# A nanobody against a FlgD/Vpr Ig-like domain

The target is a FlgD/Vpr Ig-like domain-containing protein from unclassified bacteria, possibly just one domain of it.

Target: MDVSGLSGVSTPAVRSLDLTLAPNPANPRVVISWNLPQAGHLQTDVFDLAGRRVDRLVDGYREAGPGAVAWNGKDASGRAMSSGVYLVRVESAGLSENRSVTLVR

Starting nanobody: QVQLQESGGGLVQAGGSLRLSCAASGNIYDLLIMGWYRQAPGKEREFVAAIAILGITKYADSVKGRFTISRDNAKNTVYLQMNSLKPEDTAVYYCASGVGFYWGQGTQVTVSS

A model of the two together, with the target as the first chain:
Amino acid sequence: MDVSGLSGVSTPAVRSLDLTLAPNPANPRVVISWNLPQAGHLQTDVFDLAGRRVDRLVDGYREAGPGAVAWNGKDASGRAMSSGVYLVRVESAGLSENRSVTLVR
Amino acid sequence: QVQLQESGGGLVQAGGSLRLSCAASGNIYDLLIMGWYRQAPGKEREFVAAIAILGITKYADSVKGRFTISRDNAKNTVYLQMNSLKPEDTAVYYCASGVGFYWGQGTQVTVSS
């Protein structure tokens, strides 16, 4: 079961980033996609299961509407991460969403 | 939005066992990864164990082989079975989800020698 794909039913879309990840599992690349309801500062981070930040993929201003960034299964220093489960978190203007991605190497 | 309620803490003699529980509620995407952290007096909070919704686990080296994390997804409940307890395991144990973005209030575990 693809836990990052648990997006079947959302609440009425009052406050949502519409976060999606594909492909999941990643081998090793995953595209992280969002839809910003309003332009503003956005952070996209990857964490390991122990809560350590693996990389910060986006930390800056983004326009309203769809956006995306890729994660290639590496940390901030470019070192390959081991196979396993990682948490992707996107935050903007008081909104946040999480998804998990399974990395296969 | 996320609520986490720990139970099962208490006083136990060294070598004994305790089972902690964490009942969770909230959006499933905030509960994809759940786990336990602990904080002893005068020390920083430290990672103990985590479990992803599909069952992959991770443990701190200090607890491997003694502690087992599990989850019941139908009940949104995570368990920590703590065996072979040592005085150095004495701490407040916190349930967490989202790899530490949401926290319970903690439950005290005290291991007497």

Residues are numbered sequentially along each chain, without an antibody numbering scheme. All structures and binding outcomes here are computed predictions, not experimental measurements.

The site combines strand residues of the target, including F47, V85, L87, R89 and N98 through S100, with a loop running from D48 to R52. The nanobody's CDR1 lies along target N98 to S100, CDR2 meets L49, A50 and V85, and CDR3 sits on the surface around F47. From the binder's framework, Y37 hydrogen-bonds to the backbone of target A50, and F47 rests against that same residue.

Each step makes replacements in the template, the best design so far, and is judged against it.

## Step 1: Y29->W

With Y29->W in CDR1, the design ranks far worse. The tyrosine hydrogen-bonds to the backbone of target L6 and lies against L6 and R99, whereas the variant has no reliable binding pose. Tryptophan is bulkier and lacks the hydroxyl, so aromatic character alone seems insufficient. The template keeps Y29.

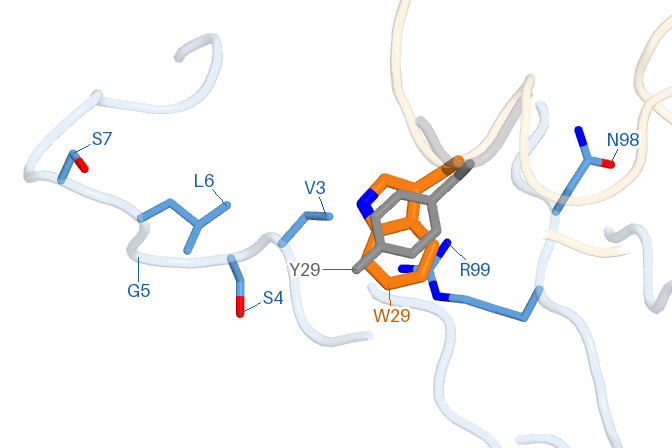
Y29->W near target L6 and R99, with the old side chain gray, the new one orange and target residues blue. Dashes in these pictures mark polar contacts in a single prediction; only those that persist from model to model count as bonds in the text.

## Step 2: L32->I/Y102->H

The pair L32->I/Y102->H ranks worse and is dropped. In the template, binder L32 presses against target R99 and S100, while Y102 only grazes R89, S96 and N98. The variant cannot be placed with confidence. Isoleucine's branch near the backbone may fit CDR1 poorly, but the histidine could also be responsible.

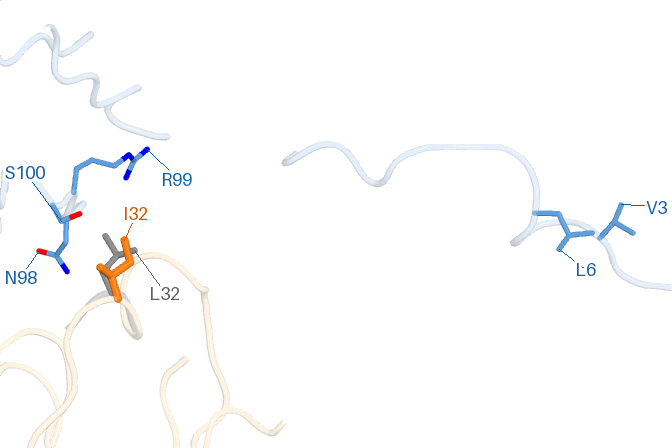
L32->I beside target R99 and S100.

## Step 3: F101->Q

Predicted affinity is much lower after F101->Q in CDR3, so F101 stays. Its ring contacts target F47 and R89, an aromatic and a cationic side chain that both make good partners for a flat, nonpolar face. Flexible, polar glutamine offers no such face, which may explain why the pose becomes uncertain.

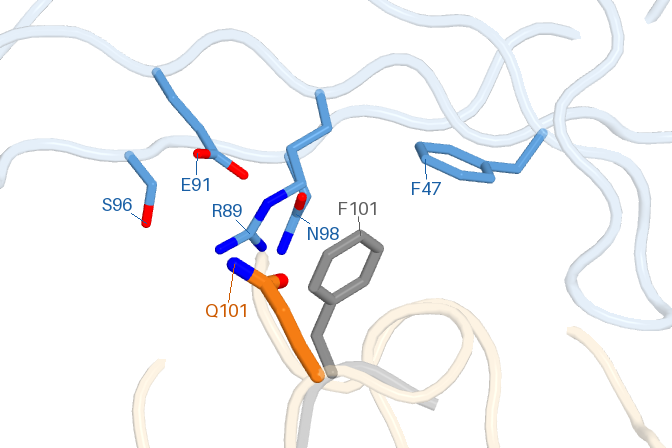
F101->Q laid onto the template's pose, near target F47 and R89.

## Step 4: Y29->L/V99->E

Y29->L/V99->E is predicted to bind far more weakly and is set aside. Binder V99 nestles among target F47, L49, G51 and L87, where a carboxylate would probably be costly to bury. Leucine at 29 also forfeits the tyrosine's hydrogen bond to target L6. No dependable pose emerges, and either replacement could be the cause.

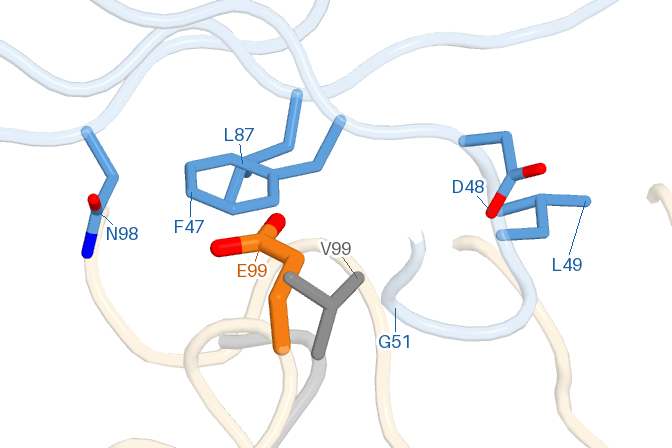
V99->E laid onto the template's pose, among target F47, L49, G51 and L87.

## Step 5: I56->Y

After I56->Y in CDR2, the ranking is essentially unchanged. The tyrosine rests on target V85 just as the isoleucine does, so the larger side chain appears to fit without gaining a partner. The template retains I56.

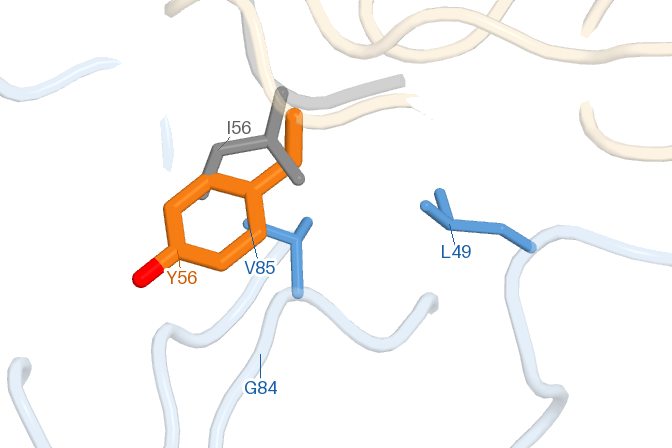
I56->Y next to target G84 and V85.

## Step 6: F101->I

F101->I ranks far worse, and the template stands. The phenylalanine's contacts with target F47 and R89 again give way to an uncertain pose. Since isoleucine is hydrophobic and fares poorly like glutamine, the position probably depends on the ring's shape and reach.

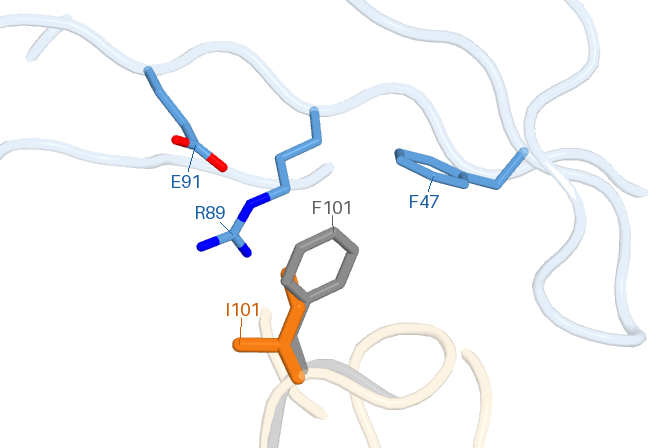
F101->I laid onto the template's pose, beside target F47, R89 and E91.

## Step 7: Y29->R/Y102->D

With Y29->R/Y102->D, predicted affinity falls sharply, and neither replacement is kept. No trustworthy pose remains. Arginine at 29 would put a positive charge where the tyrosine meets target R99, a plausible source of repulsion. The aspartate removes a ring that only skims target R89, S96 and N98, and its share of the loss is unknown.

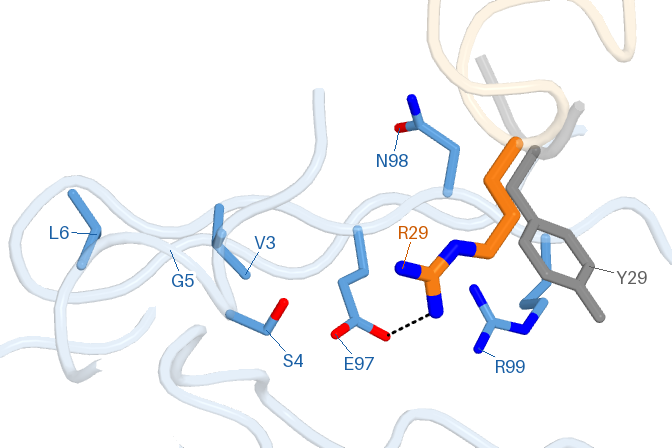
Y29->R near target L6, E97 and R99.

## Step 8: D30->F/L32->F

The double replacement D30->F/L32->F ranks far worse and is discarded. Phenylalanine cannot make the hydrogen bond from binder D30 to target N98, and a ring at 32 may crowd target R99 and S100. With the pose unresolved, these effects cannot be separated.

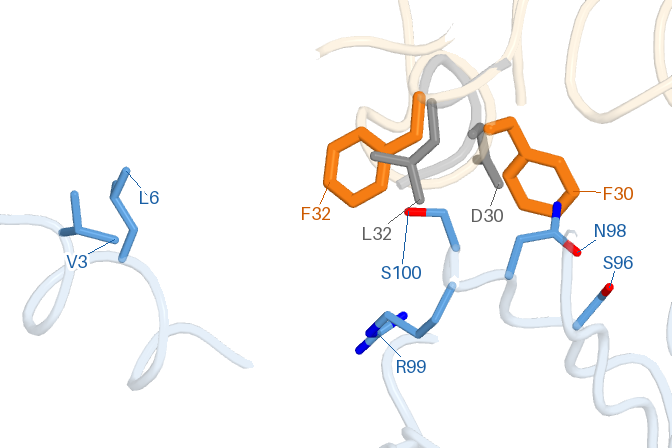
D30->F/L32->F alongside target N98, R99 and S100.

## Step 9: L54->N

L54->N in CDR2 is predicted to bind more tightly and becomes the template. The leucine only brushes target M1, and the asparagine only brushes V85 and T102. Such faint contacts explain little, although a small polar residue may suit this edge of the interface better than a hydrophobic one with little to cover.

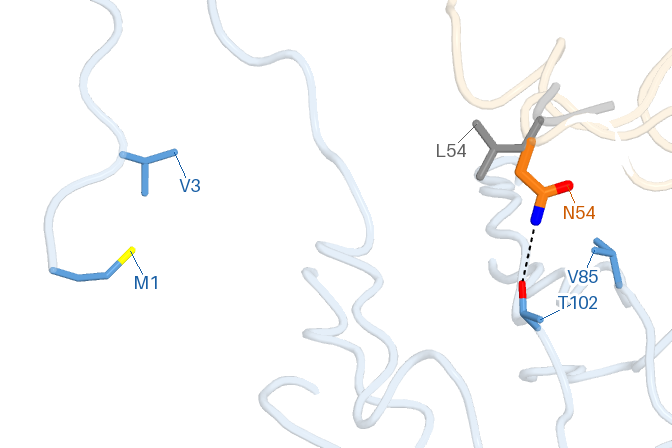
L54->N with target M1, V3, V85 and T102.

## Step 10: I28->K/I56->Y

I28->K/I56->Y ranks far better, and both replacements are carried forward. Binder position 28 has no lasting contact with the target as either isoleucine or lysine. Y56 now covers target G84 as well as V85, and glycine's exposed backbone is a natural resting place for a ring.

Yet I56->Y alone made no real difference in step 5, before N54 was present. The gain may therefore come from K28 or from the combination, and the contacts do not settle which.

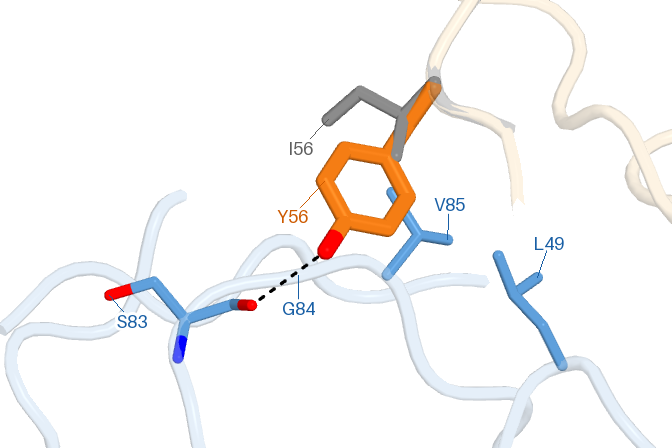
I56->Y beside target S83, G84 and V85.

## Step 11: N54->H

Predicted affinity is lower with N54->H. In the current template, N54 hydrogen-bonds to target T102, while the histidine makes no persistent contact. The compact amide seems better placed to meet the threonine than either histidine or the original leucine, and it stays.

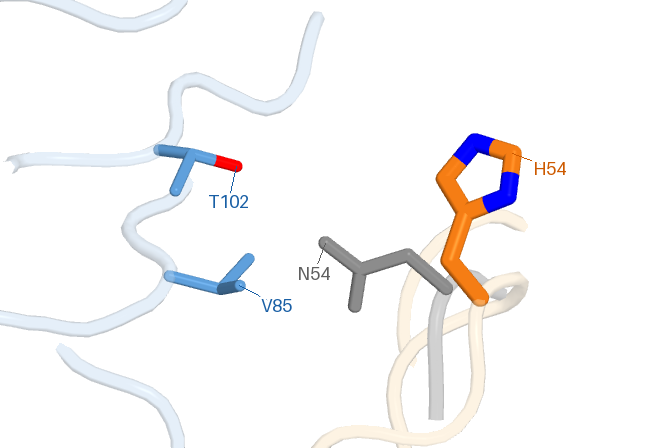
N54->H near target V85 and T102.

## Step 12: Y56->W/F101->L

Y56->W/F101->L ranks far worse and is not adopted. The template has binder Y56 on target G84 and V85, and binder F101 on target F47 and R89, but the variant has no well-defined pose. Losing the ring at 101 could be enough, given steps 3 and 6, so this says little about tryptophan at 56.

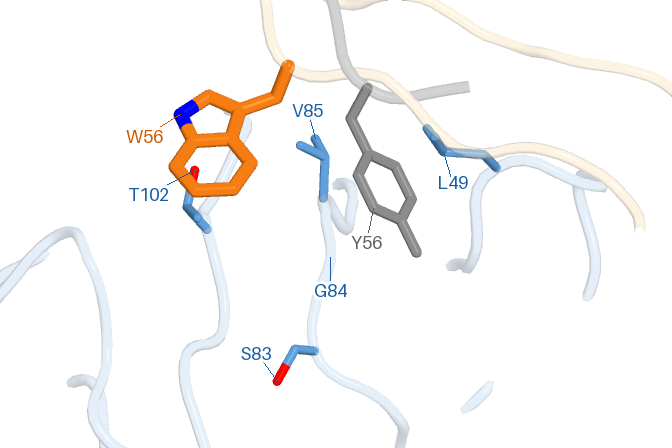
Y56->W beside target G84 and V85.

## Step 13: K58->N/Y102->I

The design with K58->N/Y102->I is predicted to bind much more weakly, leaving the template as it is. Binder K58 lies across target L49 and A50, though its charge sits close to R52. Asparagine removes that like-charge pairing but reaches only L49, and I102 loses the tyrosine's light touch on target R89 and N98.

Elsewhere, binder F47, Y56 and F101 gain contacts with target L49, T102 and L87 respectively, while the D30 hydrogen bond to target N98 disappears. The lost contacts may outweigh the new ones, but neither replacement can be singled out.

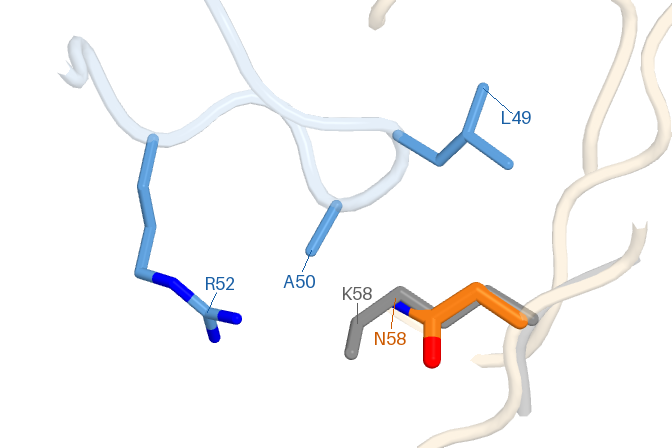
K58->N near target L49, A50 and R52.

## Step 14: L32->E/I53->T

With L32->E/I53->T the design ranks better, and it becomes the new template. Binder L32 offered only nonpolar contact with target R99 and S100. E32 still lies against S100 and hydrogen-bonds to both its side chain and its backbone, and binder I33 now touches S100 too. Position 53 has no stable target contact before or after. The new hydrogen bonds are the likeliest explanation, although a contribution from T53 cannot be excluded.

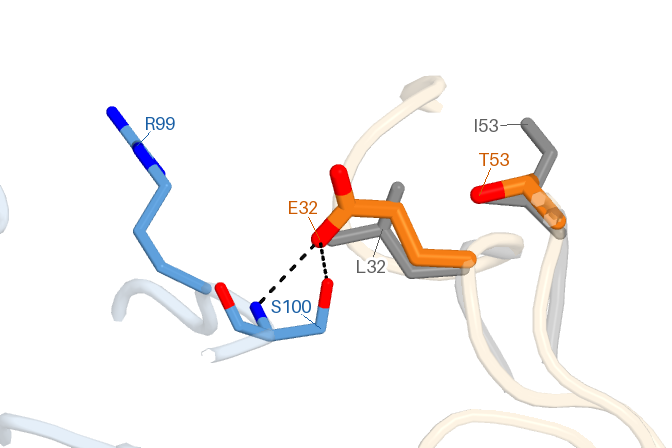
L32->E/I53->T, with target R99 and S100.

## Step 15: Y56->R

Y56->R leaves predicted affinity about level, so Y56 remains. The arginine keeps the contact with target V85, gives up G84 and hydrogen-bonds to the backbone of S83. Meanwhile, binder N54 loses its hydrogen bond to target T102. These changes may cancel, and the position seems to accept varied side chains that reach V85.

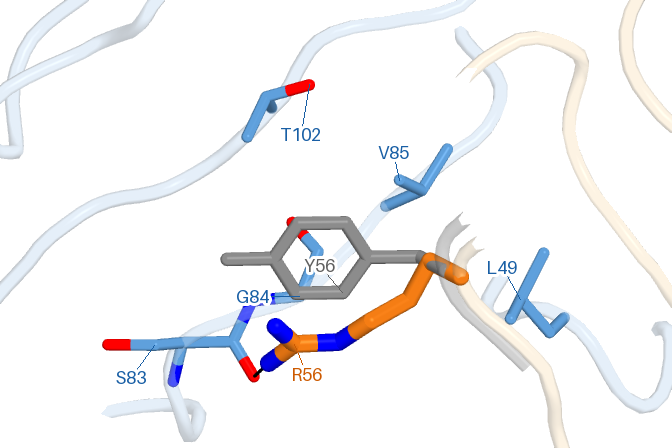
Y56->R near target S83, G84, V85 and T102.

## Step 16: E32->D

E32->D ranks about the same, and the template keeps E32. The shorter aspartate still touches target S100 and hydrogen-bonds to its side chain, but no longer to its backbone. That second bond therefore appears dispensable.

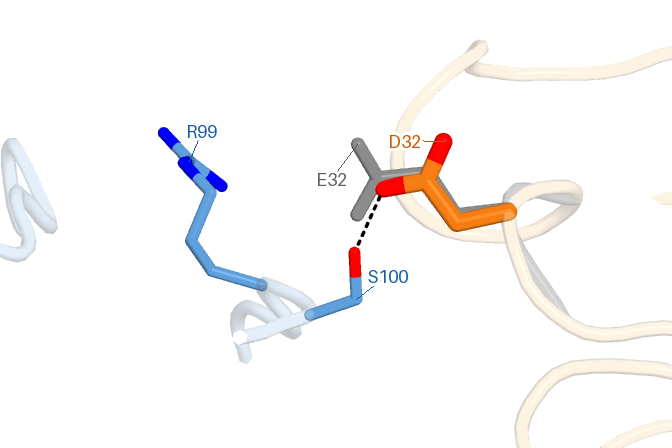
E32->D beside target R99 and S100.

## The resulting design

The best design is the template from step 14, carrying I28->K/L32->E/I53->T/L54->N/I56->Y. It ranks far better than the starting nanobody, and its interface is predicted with confidence.

Final nanobody: QVQLQESGGGLVQAGGSLRLSCAASGNKYDLEIMGWYRQAPGKEREFVAAIATNGYTKYADSVKGRFTISRDNAKNTVYLQMNSLKPEDTAVYYCASGVGFYWGQGTQVTVSS

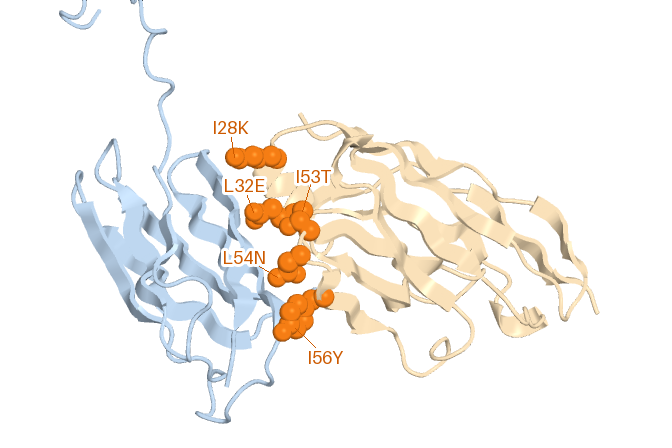
The whole final complex, with the target pale blue, the binder pale orange and side chains that differ from the start as orange spheres.

## What this target wants from a binder

The predictions favor nonpolar cover for the target's F47, L49, V85 and L87, supplied by binder I33, A50, A52, V99 and F101. The clearest preference is for the ring at binder 101, against target F47 and R89. Tyrosine is also favored at binder 29, although in the final model it keeps only its contact with target R99.

Around this core, the models favor polar partners: binder D30 for target N98, glutamate or aspartate at 32 for S100, and asparagine at 54 near T102. Binder Y37 and K58 hold the target's L49–A50 loop, while position 56 accepts isoleucine, tyrosine or arginine over V85. K28 and T53 accompany predicted gains without steady contacts of their own.

The predictions argue against replacing binder Y29 or F101, even with other hydrophobic residues, and against histidine at 54. A charge at binder 99, rings at 30 and 32, a shorter residue at 58 and replacements of Y102 also call for caution, though each was tried only alongside another change.